Student: A cysteine sits in a target loop at this binding site, just ahead of a proline and the start of a helix. The target is a DUF3253 domain-containing protein from Dikarya, possibly just one domain of it.

Target sequence: MSFLEKKILAMTEAREYPKTICPSEVARALTEDELHSLDCSDWRAAMDPIRREAWSLKERSLLDITQKGEVVAAHDLDEIHGPVRLRRIPEGSGSQQDP

The starting minibinder, 94 residues long: GEEDEDYDEIMAEIRRRYRERGDPNAAEIEAALDELEELLYAGDDSRAARRRIIQLLRILRRRMRRRLFRRFIRLLFRQYLFPEEEEEYLRAIQ

The predicted pose of the binder on its target:
Amino acid sequence: MSFLEKKILAMTEAREYPKTICPSEVARALTEDELHSLDCSDWRAAMDPIRREAWSLKERSLLDITQKGEVVAAHDLDEIHGPVRLRRIPEGSGSQQDP
Amino acid sequence: GEEDEDYDEIMAEIRRRYRERGDPNAAEIEAALDELEELLYAGDDSRAARRRIIQLLRILRRRMRRRLFRRFIRLLFRQYLFPEEEEEYLRAIQ
């Protein structure tokens, strides 16, 4: 699991379900070393990597992506336009992480 | 505390409060909220974007109930701004 996935999951879990966070909250929490490892000059550049990782987590049923309170119905990331929010799916609801 | 407030619930409350009452300002409030979120989410820190953000905040301050506006703005800024940027915007709209 990448450091970015870990940070997204940790921050969304800290925001008690069913509350959400904005991807920008994750971006602004990145250290300079983390930004450099993503080849990002500042937090704004990290927004795309964060959105891509969030989509990956959504496809694995670990995260909801919402717009205006509704889980997006998109079939891929490129269909989503405008601000999104991220919400951790509580463990136990999915039960998919056991080997 | 205010840090525990749900952004989505507050946004829904704002939209419901004005839309369902047939408030003549409802369309202006919703449009300003949408544009403000888009600008902050895009992260455009140009002078033009900054001026537009201030303009939208002034519209919302005039049209929303004071207490609701203050709750909303603190929650919104926490997501997009560092504390020093937040203070600059708050001073600009006084």
């Amino acid at each position: 699991m990448s450091f970015l996935e870990k940070k997204i999951l940790a921050m969304t879990e800290a925001r008690e379900y069913p509350k959400t966070i904005c991807p920008s909250e994750v971006a602004r929490a990145l250290t300079e070393d983390e930004l450099h490892s993503l080849d990002c000059s500042d937090w704004r550049a990290a927004m795309d990597p964060i959105r891509r990782e969030a989509w990956s987590l959504k496809e694995r049923s670990l995260l909801d992506i919402t717009q205006k309170g509704e889980v997006v119905a998109a079939h891929d990331l490129d269909e989503i336009h405008g601000p999104v929010r991220l919400r951790r799916i509580p463990e136990g609801s999915g039960s998919q992480q056991d080997p | 505390g205010e840090e525990d407030e749900d952004y989505d619930e507050i946004m829904a409350e704002i939209r419901r409060r004005y839309r369902e009452r047939g408030d003549p300002n409802a369309a202006e409030i919703e449009a300003a909220l949408d544009e403000l979120e888009e600008l902050l989410y895009a992260g455009d820190d140009s002078r033009a974007a900054r001026r537009r953000i201030i303009q939208l905040l002034r519209i919302l301050r005039r049209r929303m109930r004071r207490r609701l506006f203050r709750r909303f703005i603190r929650l919104l800024f926490r997501q997009y701004l560092f504390p020093e940027e937040e203070e600059e915007y708050l001073r600009a709209i006084q």

How does the binder meet that cysteine?

Tutor: The binder's Y41 and Y80 both rest against it, at target position C22. Nearby, binder acids pair with the target's R44, K68 and R85. Every structure and binding effect here is a computed estimate, plausible but unmeasured. Each design adds substitutions to the best so far, the incumbent.

Student: What happens with D45→S and L81→R, both in binder loops?

Tutor: Predicted affinity is much lower. D45's salt bridge with target R44 becomes just a hydrogen bond. L81's backbone bonds to target R28, whereas the new arginine hardly reaches it. Removing an acid and adding a base may both suit these arginines poorly.

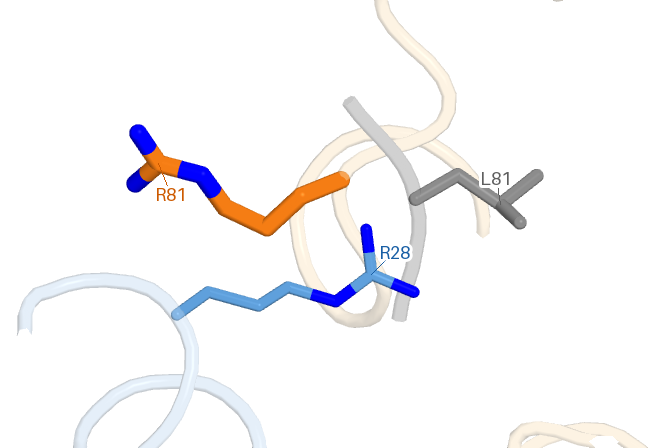
L81→R beside target R28, with the old side chain gray, the new one orange and target residues blue. In every panel, a dashed line is a polar contact in that particular model; some don't hold up in repeat predictions, and the text doesn't count them.

Student: And D6→F with Y7→W, where the binder's first helix begins?

Tutor: This gives far lower predicted affinity, and no reliable placement of the binder. Originally D6 lies against target K19 and Y7 against target R85. Lost charge or added bulk could be responsible.

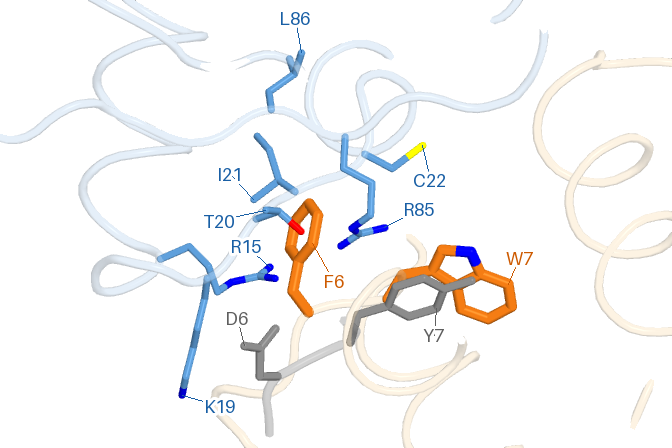
D6→F and Y7→W overlaid on the earlier pose, near target K19, T20 and R85.

Student: How about D6→Q with Y80→W in helix 4?

Tutor: Again predicted affinity is much lower, and the binding mode is uncertain. Glutamine removes the charge beside target K19, while tryptophan may be too large where Y80 fits against target C22 and S24. Their effects can't be separated.

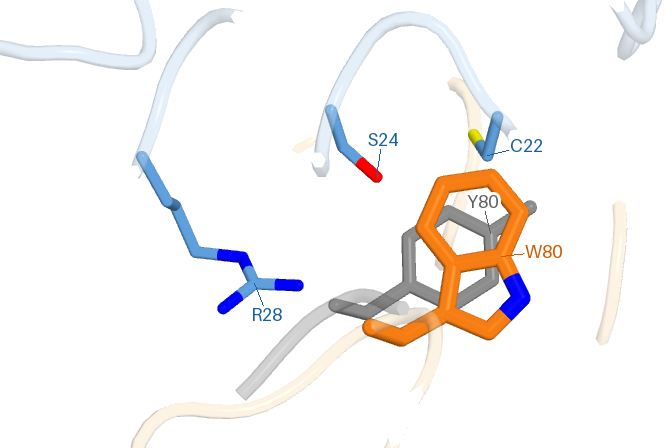
Y80→W overlaid on the earlier pose, near target C22, S24 and R28.

Student: What does M11→R do in helix 1?

Tutor: It leaves predicted affinity lower. Neither side chain keeps a steady hold on the target. Elsewhere, binder Y80 leaves target S24 and binder Y41 gains target V84, but these shifts don't clearly explain the result.

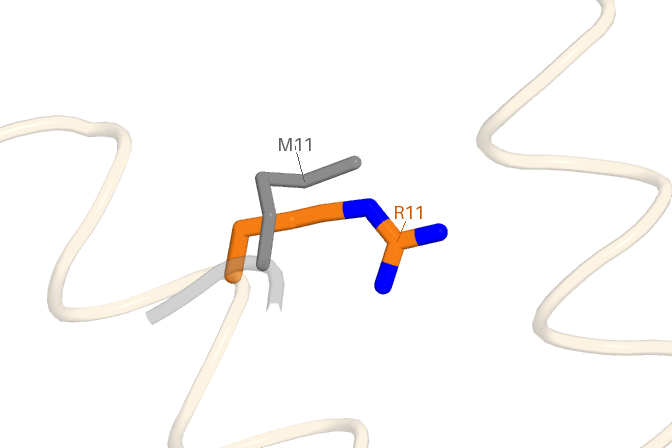
M11→R, with no target residue close enough to draw.

Student: Suppose D8→N in helix 1 comes with Y80→I.

Tutor: Predicted affinity is far lower, with no trustworthy pose. D8 hydrogen-bonds to target T20 and pairs with target R85; asparagine keeps its shape but cannot form that salt bridge. Isoleucine removes the ring beside target C22. Either loss could matter.

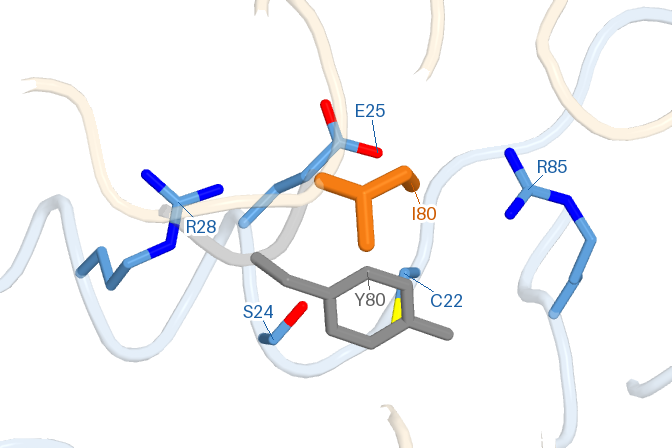
Y80→I overlaid on the earlier pose, near target C22, S24 and E25.

Student: What about D8→E with L81→S?

Tutor: The pair has much lower predicted affinity and no dependable placement. Glutamate keeps the charge but may overshoot target T20. Serine still has a backbone to offer target R28, though it could change the loop's shape. Neither explanation is tested alone.

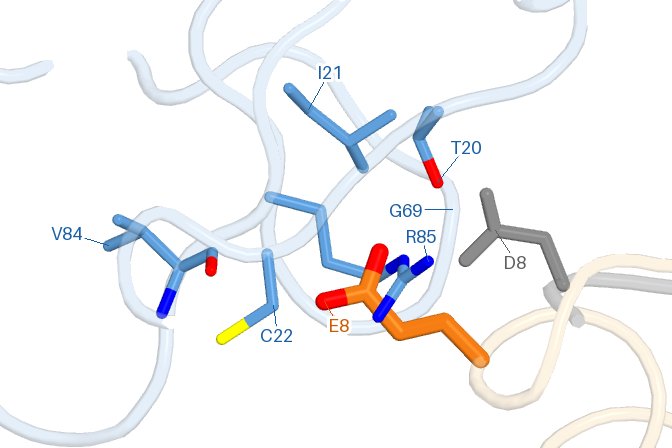
D8→E overlaid on the earlier pose, near target T20 and R85.

Student: And Y7→F with F82→D, in the loop after helix 4?

Tutor: Predicted affinity comes out far lower, and the pose is unresolved. Y7 loses its hydroxyl near target R85, and an acid replaces the ring lying on target R28. This design alone can't say which matters.

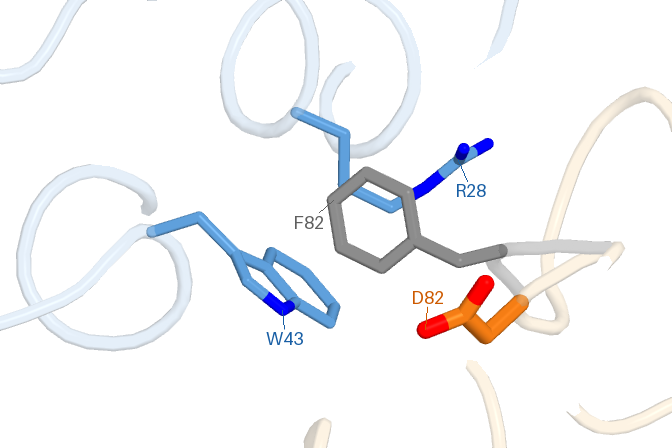
F82→D overlaid on the earlier pose, near target R28 and W43.

Student: What does F82→D do by itself?

Tutor: Predicted affinity is higher, and this becomes the incumbent. In place of F82's packing on target R28, D82 accepts a hydrogen bond from target W43 and forms a salt bridge with target R44. An acid plausibly suits this arginine-rich patch. Binder D8 also settles against target K19 and T20, while binder Y41 leaves target C22.

The previous design differs only by Y7→F, so that tyrosine's hydroxyl appears important, although the contacts don't show why.

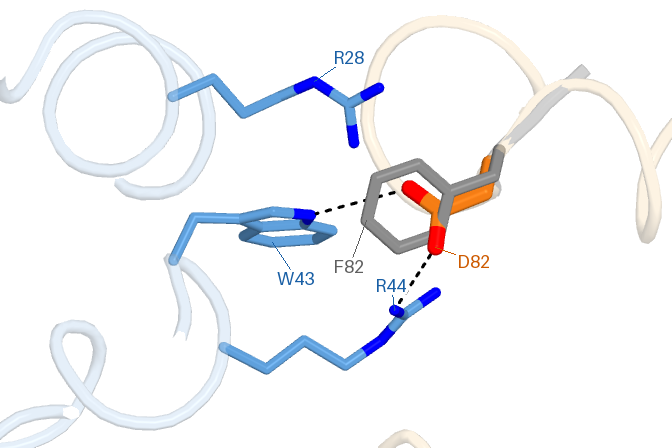
F82→D with the old binder overlaid on the new pose, near target R28, W43 and R44.

Student: With D82 carried forward, what about Y7→I?

Tutor: Much lower predicted affinity follows. The binder adopts a different pose, with I7 against target P83 instead of R85. Since phenylalanine also falls short, the whole tyrosine, ring and hydroxyl, seems to help position the binder.

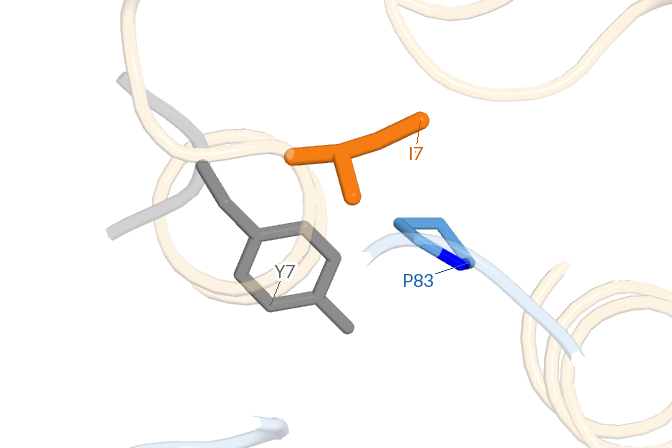
Y7→I with the old binder overlaid on the new pose, near target P83.

Student: How do Y41→D in helix 2 and Q79→L in helix 4 fare?

Tutor: Together they give lower predicted affinity. Y41 spans target M47, G82 and P83, while aspartate reaches only P83. L79 gives up glutamine's hydrogen bond to target E25, packs against C22 and E25, and keeps the backbone bond to S24. The missing ring is a plausible cause, but this pair doesn't prove it.

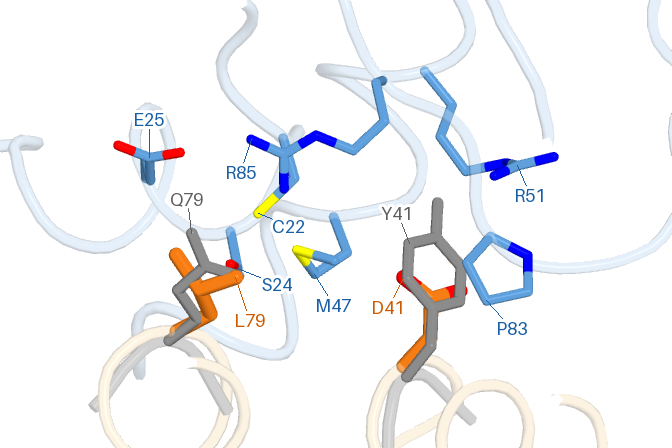
Q79→L and Y41→D near target C22, S24, E25, M47 and P83.

Student: And E38→K in helix 2 with R78→Q in helix 4?

Tutor: Predicted affinity is far lower. K38 loses E38's contact with target P83, and Q78 rests on target S24, whereas R78 only grazes target R28. The pose shifts, taking binder Y7 off target R85 and binder D8 off target K19. That disruption may be the cost, whichever substitution causes it.

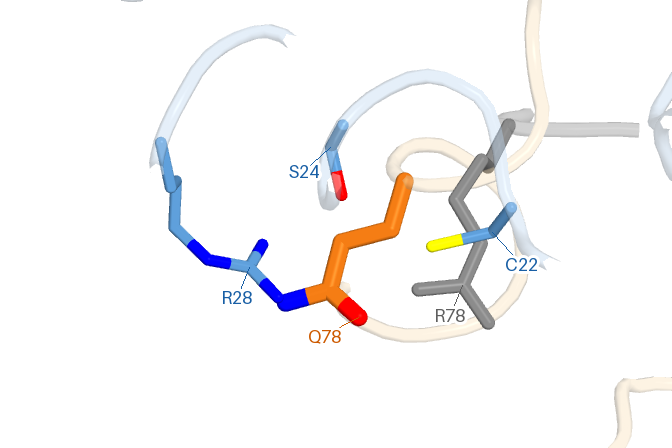
R78→Q with the old binder overlaid on the new pose, near target C22, S24 and R28.

Student: What about D8→I alone?

Tutor: Its predicted affinity is much lower, with no convincing pose. D8 bonds to both the backbone and side chain of target T20, which isoleucine's side chain cannot do. A short acid seems preferred, consistent with the asparagine and glutamate designs.

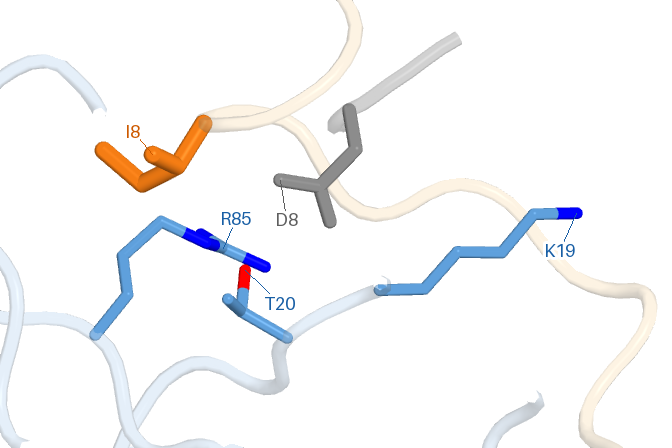
D8→I overlaid on the earlier pose, near target K19, T20 and R85.

Student: Suppose D6→E accompanies Y41→H.

Tutor: Here predicted affinity is far lower, and the placement is unreliable. In the incumbent, D6 forms a salt bridge with target K19, which a longer acid might misalign. Histidine is smaller and more polar than tyrosine and may cover target M47 and P83 less well. Either could be responsible.

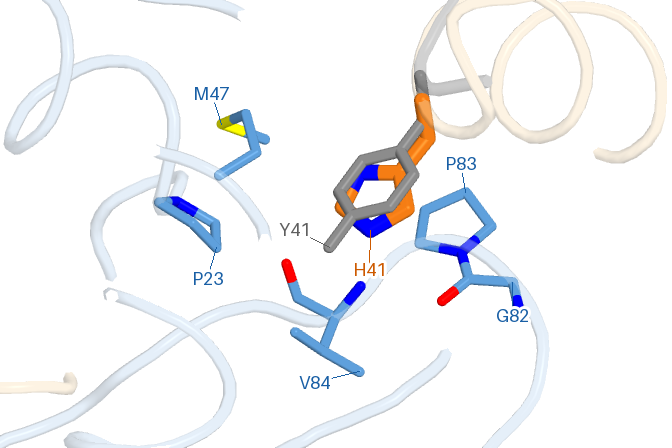
Y41→H overlaid on the earlier pose, near target M47, G82 and P83.

Student: What about Q79→L with E86→R in helix 5?

Tutor: Predicted affinity is higher, making this the incumbent. L79 again trades the hydrogen bond to target E25 for packing on C22 and E25. Its backbone now bonds to target R28 as well as S24, and binder R78's backbone also engages R28. E86 has no steady contact, while R86 sits near target R28, a like charge that offers no obvious benefit. Leucine's fit is the more appealing explanation, but neither substitution is isolated.

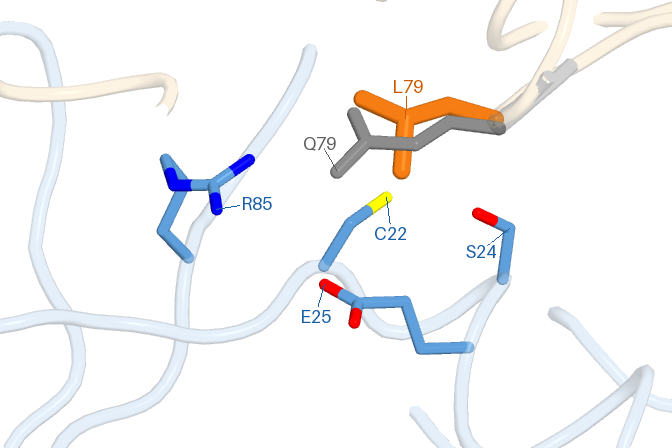
Q79→L near target C22, S24, E25 and R85.

Student: Keeping D82, L79 and R86, what do N25→H in helix 2 and R65→S in a loop do?

Tutor: Predicted affinity is essentially unchanged, so the incumbent stays. Neither binder position touches the target consistently, before or after, which may explain the tolerance.

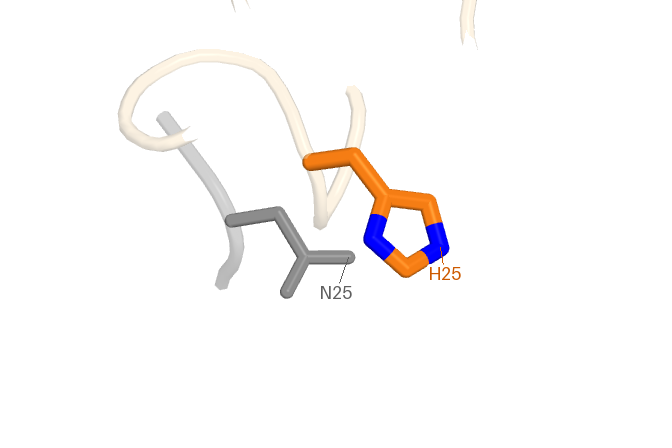
N25→H, with no target residue close enough to draw.

Student: And D45→L with Q55→R in helix 3?

Tutor: These leave predicted affinity about level and are not kept. D45 pairs with target R44 in the starting design but has no lasting contact in the incumbent, and neither does leucine. Binder position 55 has none either way. A position's role can change as the interface changes.

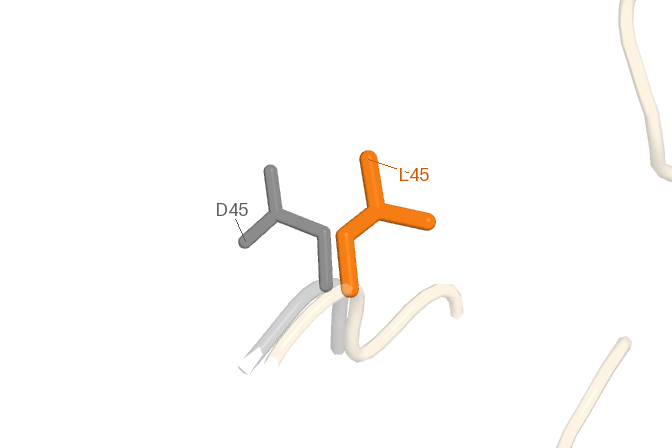
D45→L, with no target residue close enough to draw.

Student: How does Y41→V fare?

Tutor: It has much lower predicted affinity. Valine keeps target P83 but loses M47 and G82, and binder L79's backbone bond to target R28 disappears. Being hydrophobic is apparently not enough; tyrosine's reach seems to count.

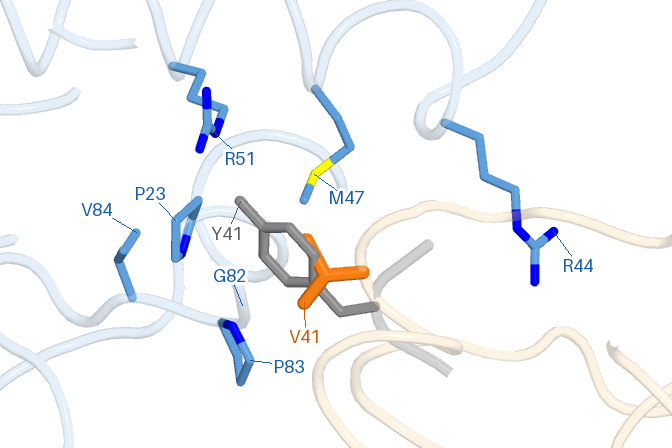
Y41→V near target M47, G82 and P83.

Student: What about A12→R in helix 1 with Y41→D?

Tutor: Predicted affinity is far lower, and no pose is well supported. A12 has no steady target contact, while aspartate again removes the ring over target M47, G82 and P83. That fits the other substitutions of Y41, though the arginine may contribute.

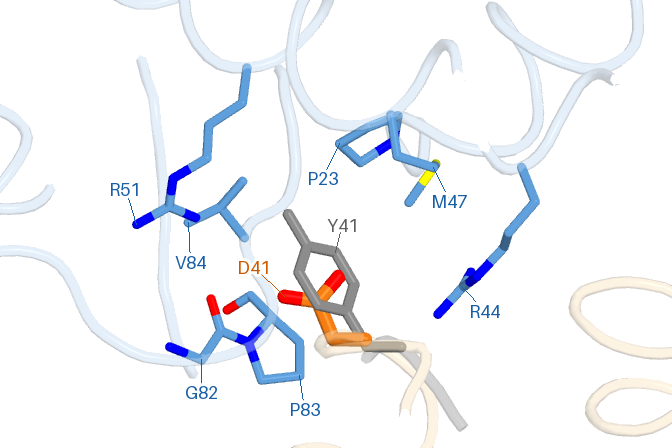
Y41→D overlaid on the earlier pose, near target M47, G82 and P83.

Student: And E37→Y in helix 2?

Tutor: The result is much lower predicted affinity. Tyrosine keeps E37's packing on target P83 and adds a hydrogen bond to target R85, so the contacts don't explain it. Losing an acid near that arginine is one possibility.

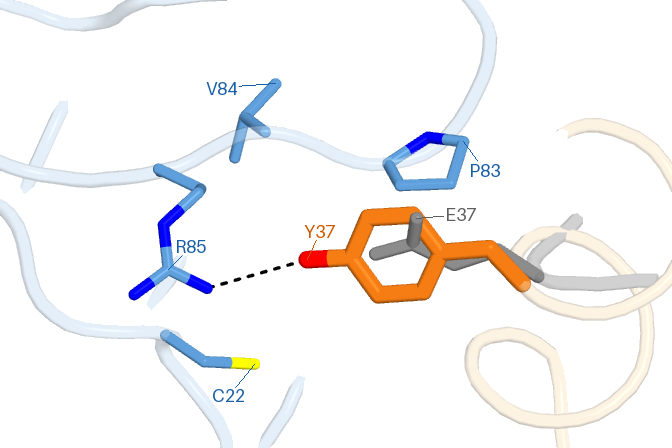
E37→Y near target C22, P83, V84 and R85.

Student: Which design is best overall?

Tutor: The one carrying Q79→L, F82→D and E86→R. Its predicted affinity is far higher than the starting design's, and its modelled interface is confident. In this complex, binder D82 still bonds to target W43, but its salt bridge is with R28.

Its sequence: GEEDEDYDEIMAEIRRRYRERGDPNAAEIEAALDELEELLYAGDDSRAARRRIIQLLRILRRRMRRRLFRRFIRLLFRLYLDPEEREEYLRAIQ

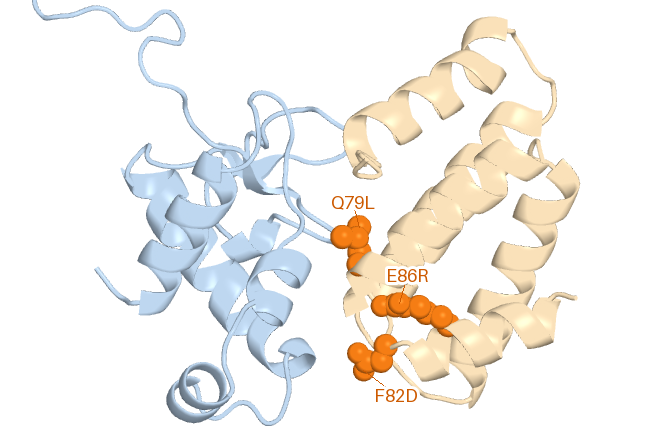
The whole final complex, with the target pale blue, the binder pale orange and side chains that differ from the start as orange spheres.

Student: So what does this target want from a binder?

Tutor: The predictions favor tyrosine at binder position 7 against target R85, aspartate at 8 bonding to target T20, and tyrosine at 41 spanning target M47, G82 and P83. They favor an acid at binder position 82, by target W43 and its neighboring arginines, and glutamate over tyrosine at 37. With less certainty, they support leucine at 79 and tyrosine at 80 against target C22, with the backbone of that binder stretch bonding to target S24 and R28. Binder D6 by target K19, D34 by K68 and E38 by P83 also line the site, though none is tested alone.

They argue against shrinking Y41, removing Y7's hydroxyl or making D8 hydrophobic. They also suggest caution about stripping acids that face this largely basic surface, even for an extra hydrogen bond.